# Minibinder variants against UDP-glucose 4-epimerase

The target is UDP-glucose 4-epimerase from Pseudomonadota.

Target sequence: MILITGSEGLVGRATIRALADRGISCRQFDIARDPGQDTRNERSLEAAVEGVDGVLHLAAVSRVVWAQRDPKLAQEVNVAATQKLVDTVIRQKTRPWMIFASSREVYGEQGSLPVHEDAELSPMNIYARSKVAGEQMVAAAREAGVVSNIVRLSNVYGCTRDHADRVVTAFAHTAALGGELRLDGPENMFDFTHVDDVARGLVALIEATQTGKILPPIHLLTGRGTTLQMLADLAGRVARKPVSARNAPSRTYDVARFYGDPSRAKELLGWQAEVDIETGFARLADNFFEEAEAKTSSLALA

Starting binder sequence: SREELEDAFEKEEEEIFKKANETARYFYKEKGYNGFDKESQKEYNEFLRKVSEKFKALEEKFSELKDLNNIIEYGN

The predicted pose of the binder on its target:
């Protein structure tokens, strides 16, 4: 039995499916399921952790912009609630393990690419600092005998129900339905990682963690940088409706260029990404198109 | 126009974020993140409170754009 906080999110839903395919039971915990399933609520955490073998902690204020707009909430959810969860795990007689979902944002601006997990952390914003704090709290739980591991995620994509303001989701939706692509810095570059690959990596990390292994931080990513211009070109190639593009200035509060070295996950977990951005983007755009066609066919029969 | 209002909001919001990032980097570099002591945590929490107040004032100034704050997402 594995507790998954943030179970209704992009990564949570994919990971639950991947664990179910392995016959591994999950306990879901997400405010979107039930307002009482809030990581800030100690009694709810105690009930959720009782009897579990381990905890995959995905619940967060998960966007840089959201943490900046409500930094008190980001501190409450990403830092204070993470500490409450750690304390709850430490109190369990069964000694459940923990996996903490951190972010490539903890690296900040680095002097060279690709970024290795051993790079000196340089968080540039409130969100990134909150994730560094979470890493420290979860790692410190080892002093109390908790087997705990840290995974750092990059720009994850792949579901039509993801937030519309994530660039891959927005561009795939526009490729399917038509409209304008806004490129906030066309040379900005990221390591976009398909959610199905992330889910496979989390299952591998869960299995390693269940054997009692304490690992150095591992990022799950492709090792390939994709610029917003490359992504816009992909949108044009797979478009089902008319698409145009407009350049805008890069945002000054974001890391502008990132891709990581994926070799640690391969060496320690036997994992590598299998979905390249060309395939994953096309699949996402097709899914948006098919959903829109199904809706149109339903309305036409009325 | 609504487009002009949205552009003005984004411009002011970006300035708040830029200053917030500079201050957050200062706390990390000068206060030593791995040794975030009790006093540094108090200062950081006060900084977060001030940023919250600036964004609240921005929301009030641009109240016609009401749905600025869609904040909790569980999962990455």

All structures and binding outcomes here are computed predictions, not experimental measurements.

## Helix 1 and the C-terminal tail

Step 1 makes the change R25A in the binder's first helix, where the arginine rests against target M124. Given R25A, the model would expect essentially unaltered binding, so the starting design remains the parent sequence. The alanine only grazes target P123, and the binder shifts, bringing its E14 against target T252. The arginine's contact seems to be worth little.

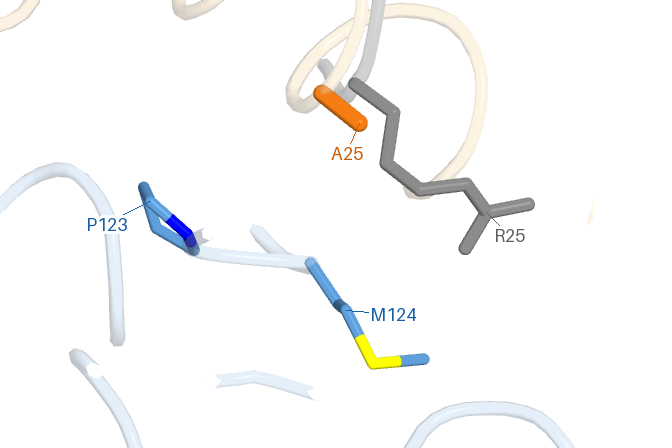
R25A beside target P123 and M124, with the old side chain gray, the new one orange and target residues blue. Here and below, any dashes link polar atoms that lie close in one sampled model; some don't hold up in repeat predictions, and the text doesn't count them.

Step 2 is E73D, in the binder's tail. The glutamate hydrogen-bonds to target S62 and H163, touches W66 and forms a salt bridge with R166, but also lies near the target's negative D162. Following E73D, the binder is predicted to bind more strongly, and this becomes the parent sequence. The pose shifts: the shorter aspartate just brushes target D165, and binder E14 settles against target T252. Relief of charge repulsion may contribute, though the contacts alone do not explain the gain.

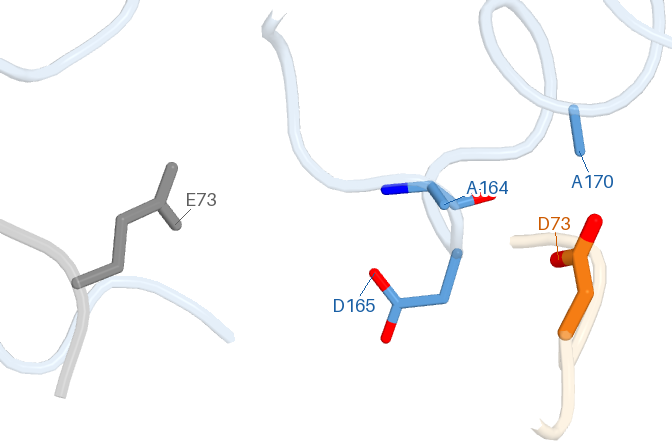
E73D near target A164, D165 and A170, with the old binder laid onto the new pose.

Step 3 tries R25F, again replacing the arginine that leans on target M124. Set against the parent sequence, this variant is a roughly equivalent binder in the model and is not kept. The ring hardly reaches target R129. Binder R49 and S52 gain contacts while N21, A24 and Y44 lose some, which may amount to an even trade.

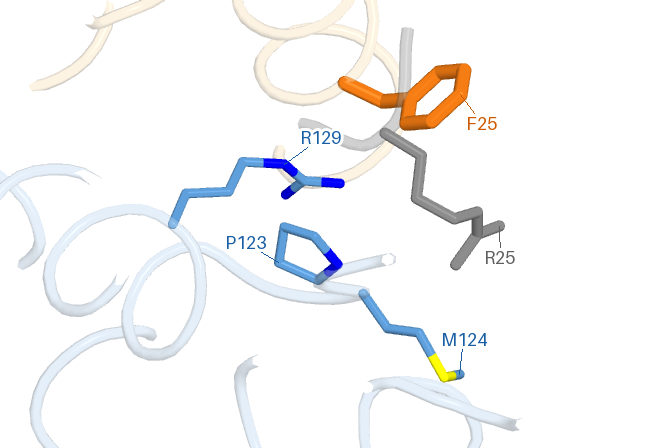
R25F with target P123, M124 and R129.

## Along the two helices

Step 4 makes R49K in helix 2, where the arginine has no lasting contact with the target. Computed affinity turns out about the same, and the parent sequence stands. The lysine finds no steady partner either, as might be expected when one free, positive side chain replaces another.

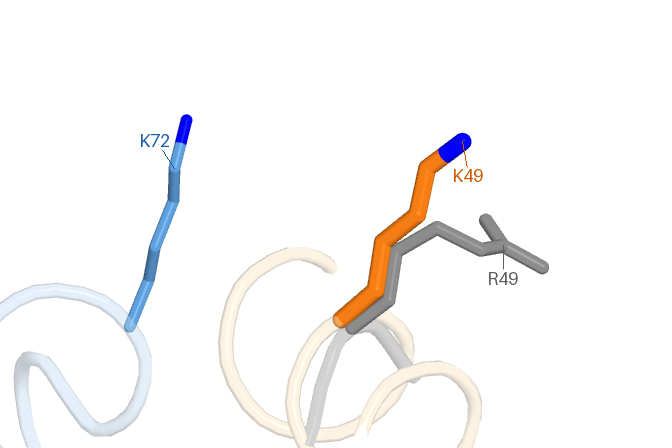
R49K near target K72.

Step 5 combines E14H and N34D. Binder E14 lies against target T252 and hydrogen-bonds to its side chain and backbone, while binder N34, in the loop between the helices, touches target Q136. The takeaway for this pair is that predicted binding holds steady, and neither change is kept. The histidine retains a hydrogen bond to target T252 and also contacts R251, so it plausibly stands in for the glutamate. The aspartate only skims target R129 and Q136.

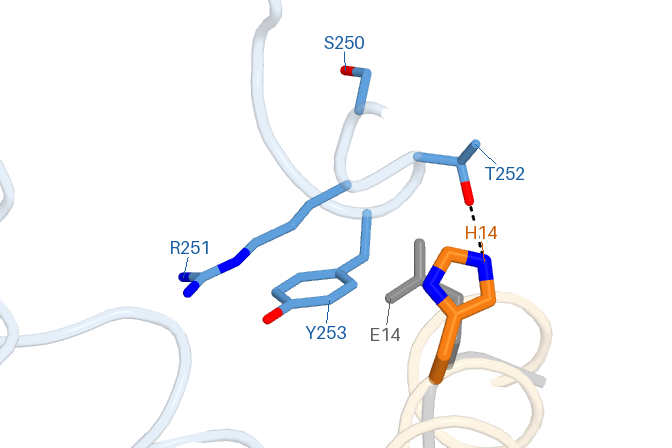
E14H with target S250, R251, T252 and Y253.

Step 6 is L48E, at a helix 2 leucine nestled among target P71, Q75 and I126. Given this change, the model would expect greatly diminished binding, so the leucine stays. The binder can no longer be placed reliably. The likely cause is that a carboxylate must shed water to occupy this largely nonpolar patch and gets little in return.

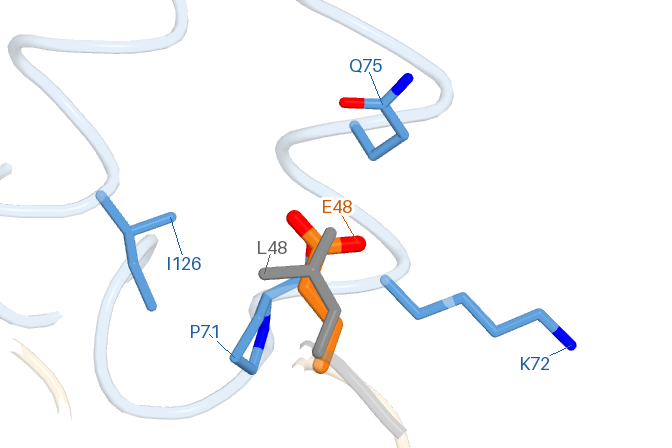
L48E with target P71, K72, Q75 and I126.

Step 7 pairs N21F with G75V. Binder N21 hydrogen-bonds to target Q68 and touches M124 and N125, whereas the tail's G75 has no regular partner. With both changes, the binder is predicted to bind more weakly, and the pair is dropped. The model settles on no trustworthy arrangement. Phenylalanine cannot make the asparagine's hydrogen bond, and valine may restrict the tail, but their effects cannot be separated.

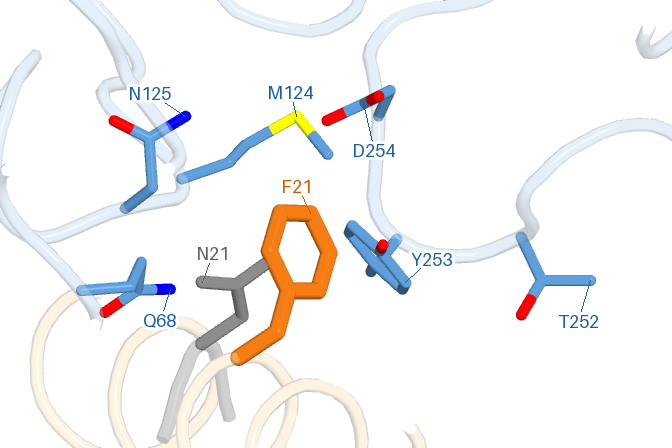
N21F among target Q68, M124, N125 and Y253.

Step 8 makes E10A, at a helix 1 glutamate that forms salt bridges with target R182 and R251. The variant is modelled as about equal to the parent sequence, which is retained. The alanine makes no persistent contact, and binder Y33 leaves target R129. Salt bridges exposed to water often add little net stability, which may be the case here.

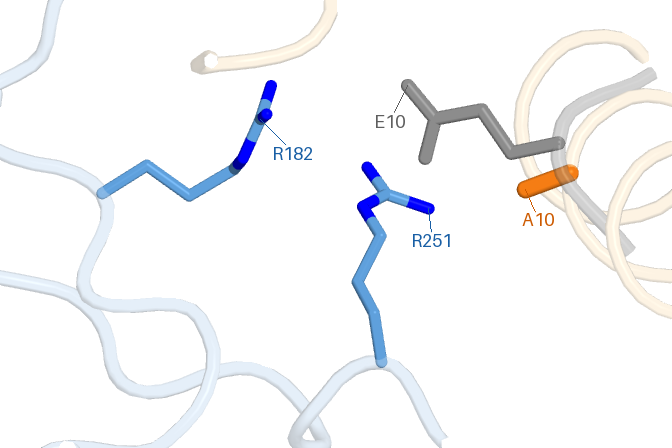
E10A with target R182 and R251.

Step 9 brings E3R and R25D together. Binder E3 has no stable contact, and R25 still rests on target M124. Predicted affinity turns out higher, and both changes enter the parent sequence. Binder R3 forms a salt bridge with target E180, despite lying against the positive R246, and binder D25 forms one with target R129. Binder R49 and S52 also engage target K72 and D70, while helix 1 gives up some contacts around target M124. Since alanine and phenylalanine at position 25 make little difference, charge pairing is a likelier explanation than simply removing the arginine, although neither change is tested alone.

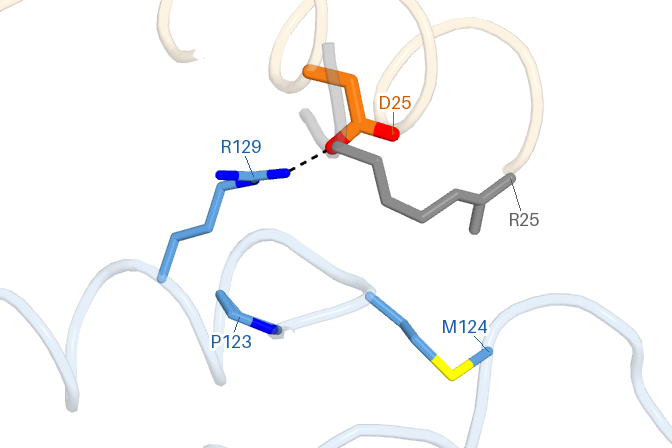
R25D with target P123, M124 and R129.

Step 10 is K29L, at a helix 1 lysine with no sustained target contact. The takeaway here is that modelled binding deteriorates, so the lysine remains. The leucine also lacks a partner. Binder F9, E10 and F55 gain interactions while tail residues I72, D73 and Y74 lose some, but nothing at position 29 itself explains the result.

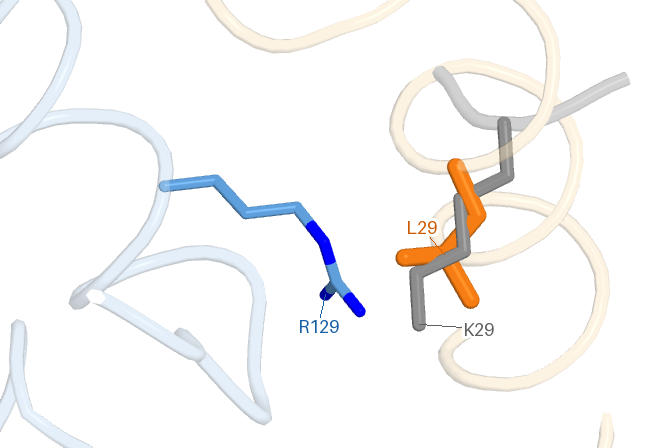
K29L near target R129.

## Helix 2, the tail and the connecting loop

Step 11 combines Y44Q and N69R. Binder Y44 sits against target Q75, and binder N69 lightly touches target R69 and D165. Given these changes, the model would expect much weaker binding, and both are discarded. No dependable bound structure emerges. Losing the aromatic surface could be responsible, as could placing a positive charge near target R69.

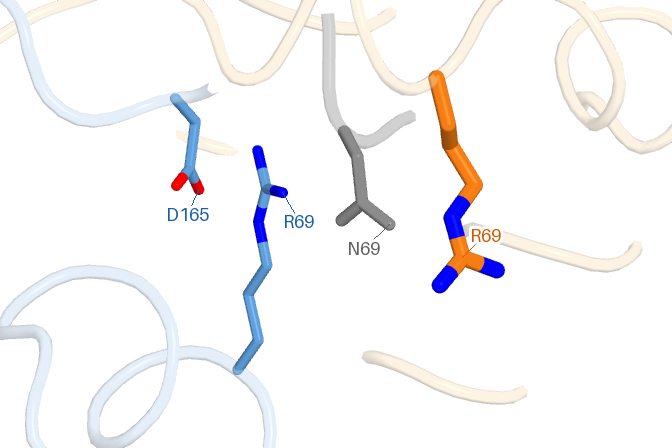
N69R with target R69 and D165.

Step 12 makes Y74F in the tail. The tyrosine lies among target V167, D184, F190, L228 and R251 and hydrogen-bonds to the backbone of R182 and D184. Following Y74F, the binder is expected to bind more weakly, so the parent sequence keeps its tyrosine. The phenylalanine contacts only target R182 and D184, without those hydrogen bonds, and binder D73 leaves target R63. The hydroxyl probably helps seat the ring and the surrounding tail.

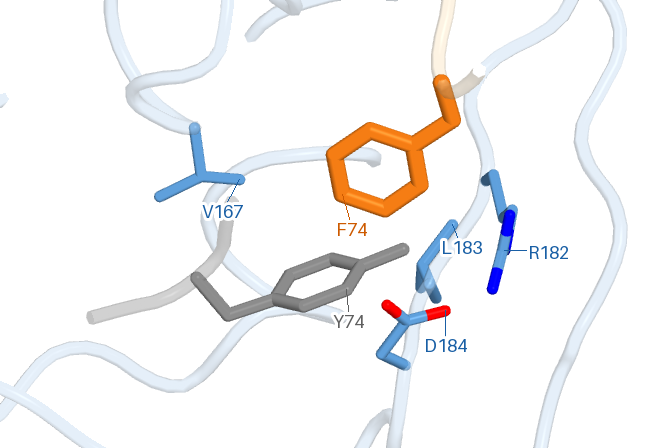
Y74F with target V167, R182, L183 and D184, the old binder laid onto the new pose.

Step 13 is G35V in the connecting loop, where the glycine makes no consistent contact. Set against the parent sequence, the variant is a stronger predicted binder and takes its place. The valine meets target A133 and M137, binder F36 reaches target A140, and binder N45 hydrogen-bonds to target Q75. Covering more nonpolar surface is the probable benefit.

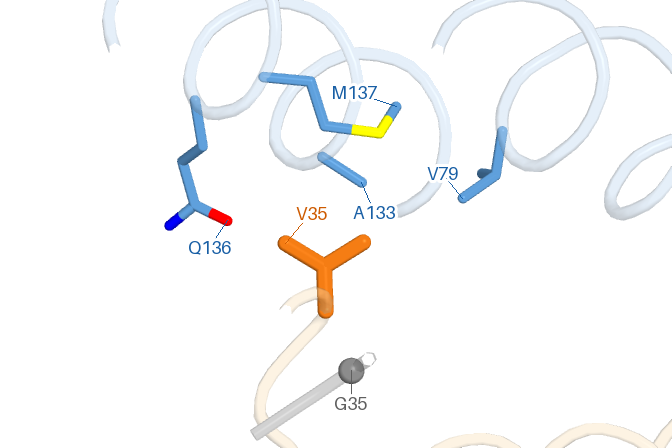
G35V with target V79, A133, Q136 and M137.

Step 14 makes F55S in helix 2, where the ring lies against target R69. Computed affinity turns out higher, and the change is kept. The serine still touches target R69 and adds a hydrogen bond to its backbone, suggesting that a small polar group suits this spot. Elsewhere, binder N21 picks up contact with target N125, while binder N45 and N76 lose hydrogen bonds.

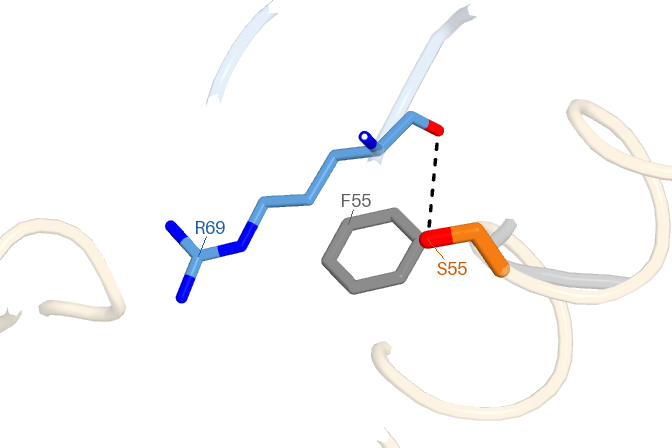
F55S beside target R69.

## The whole interface

The best design carries E3R, R25D, G35V, F55S and E73D. It is predicted to bind far better than the starting design, and its interface is modelled with confidence.

Final binder sequence: SRRELEDAFEKEEEEIFKKANETADYFYKEKGYNVFDKESQKEYNEFLRKVSEKSKALEEKFSELKDLNNIIDYGN

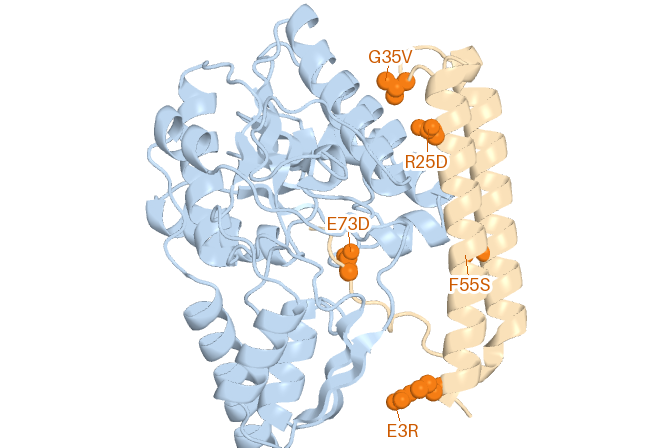
The final complex, with the target pale blue, the binder pale orange and side chains that differ from the start as orange spheres.

The predictions favor nonpolar binder side chains on the target's nonpolar patches: L48 against target P71, and V35 with F36 over target A133, M137 and A140. Binder F17 also lies against target V65 and Y253, though no step tests it. Around these contacts, the model prefers matched charges, with binder R3 and D25, tested together, facing target E180 and R129. It also favors a small hydrogen-bonding residue at binder position 55, aspartate over glutamate at 73, and tyrosine over phenylalanine at 74. The tail's contacts vary between models, but in the final one binder D73 pairs with target R63 and binder Y74 rests on target V167 and F190.

Binder positions 10, 14, 34 and 49 tolerate the changes tried. The predictions argue against an acidic residue at 48, leucine at 29, removal of the Y74 hydroxyl, and the combinations N21F with G75V and Y44Q with N69R.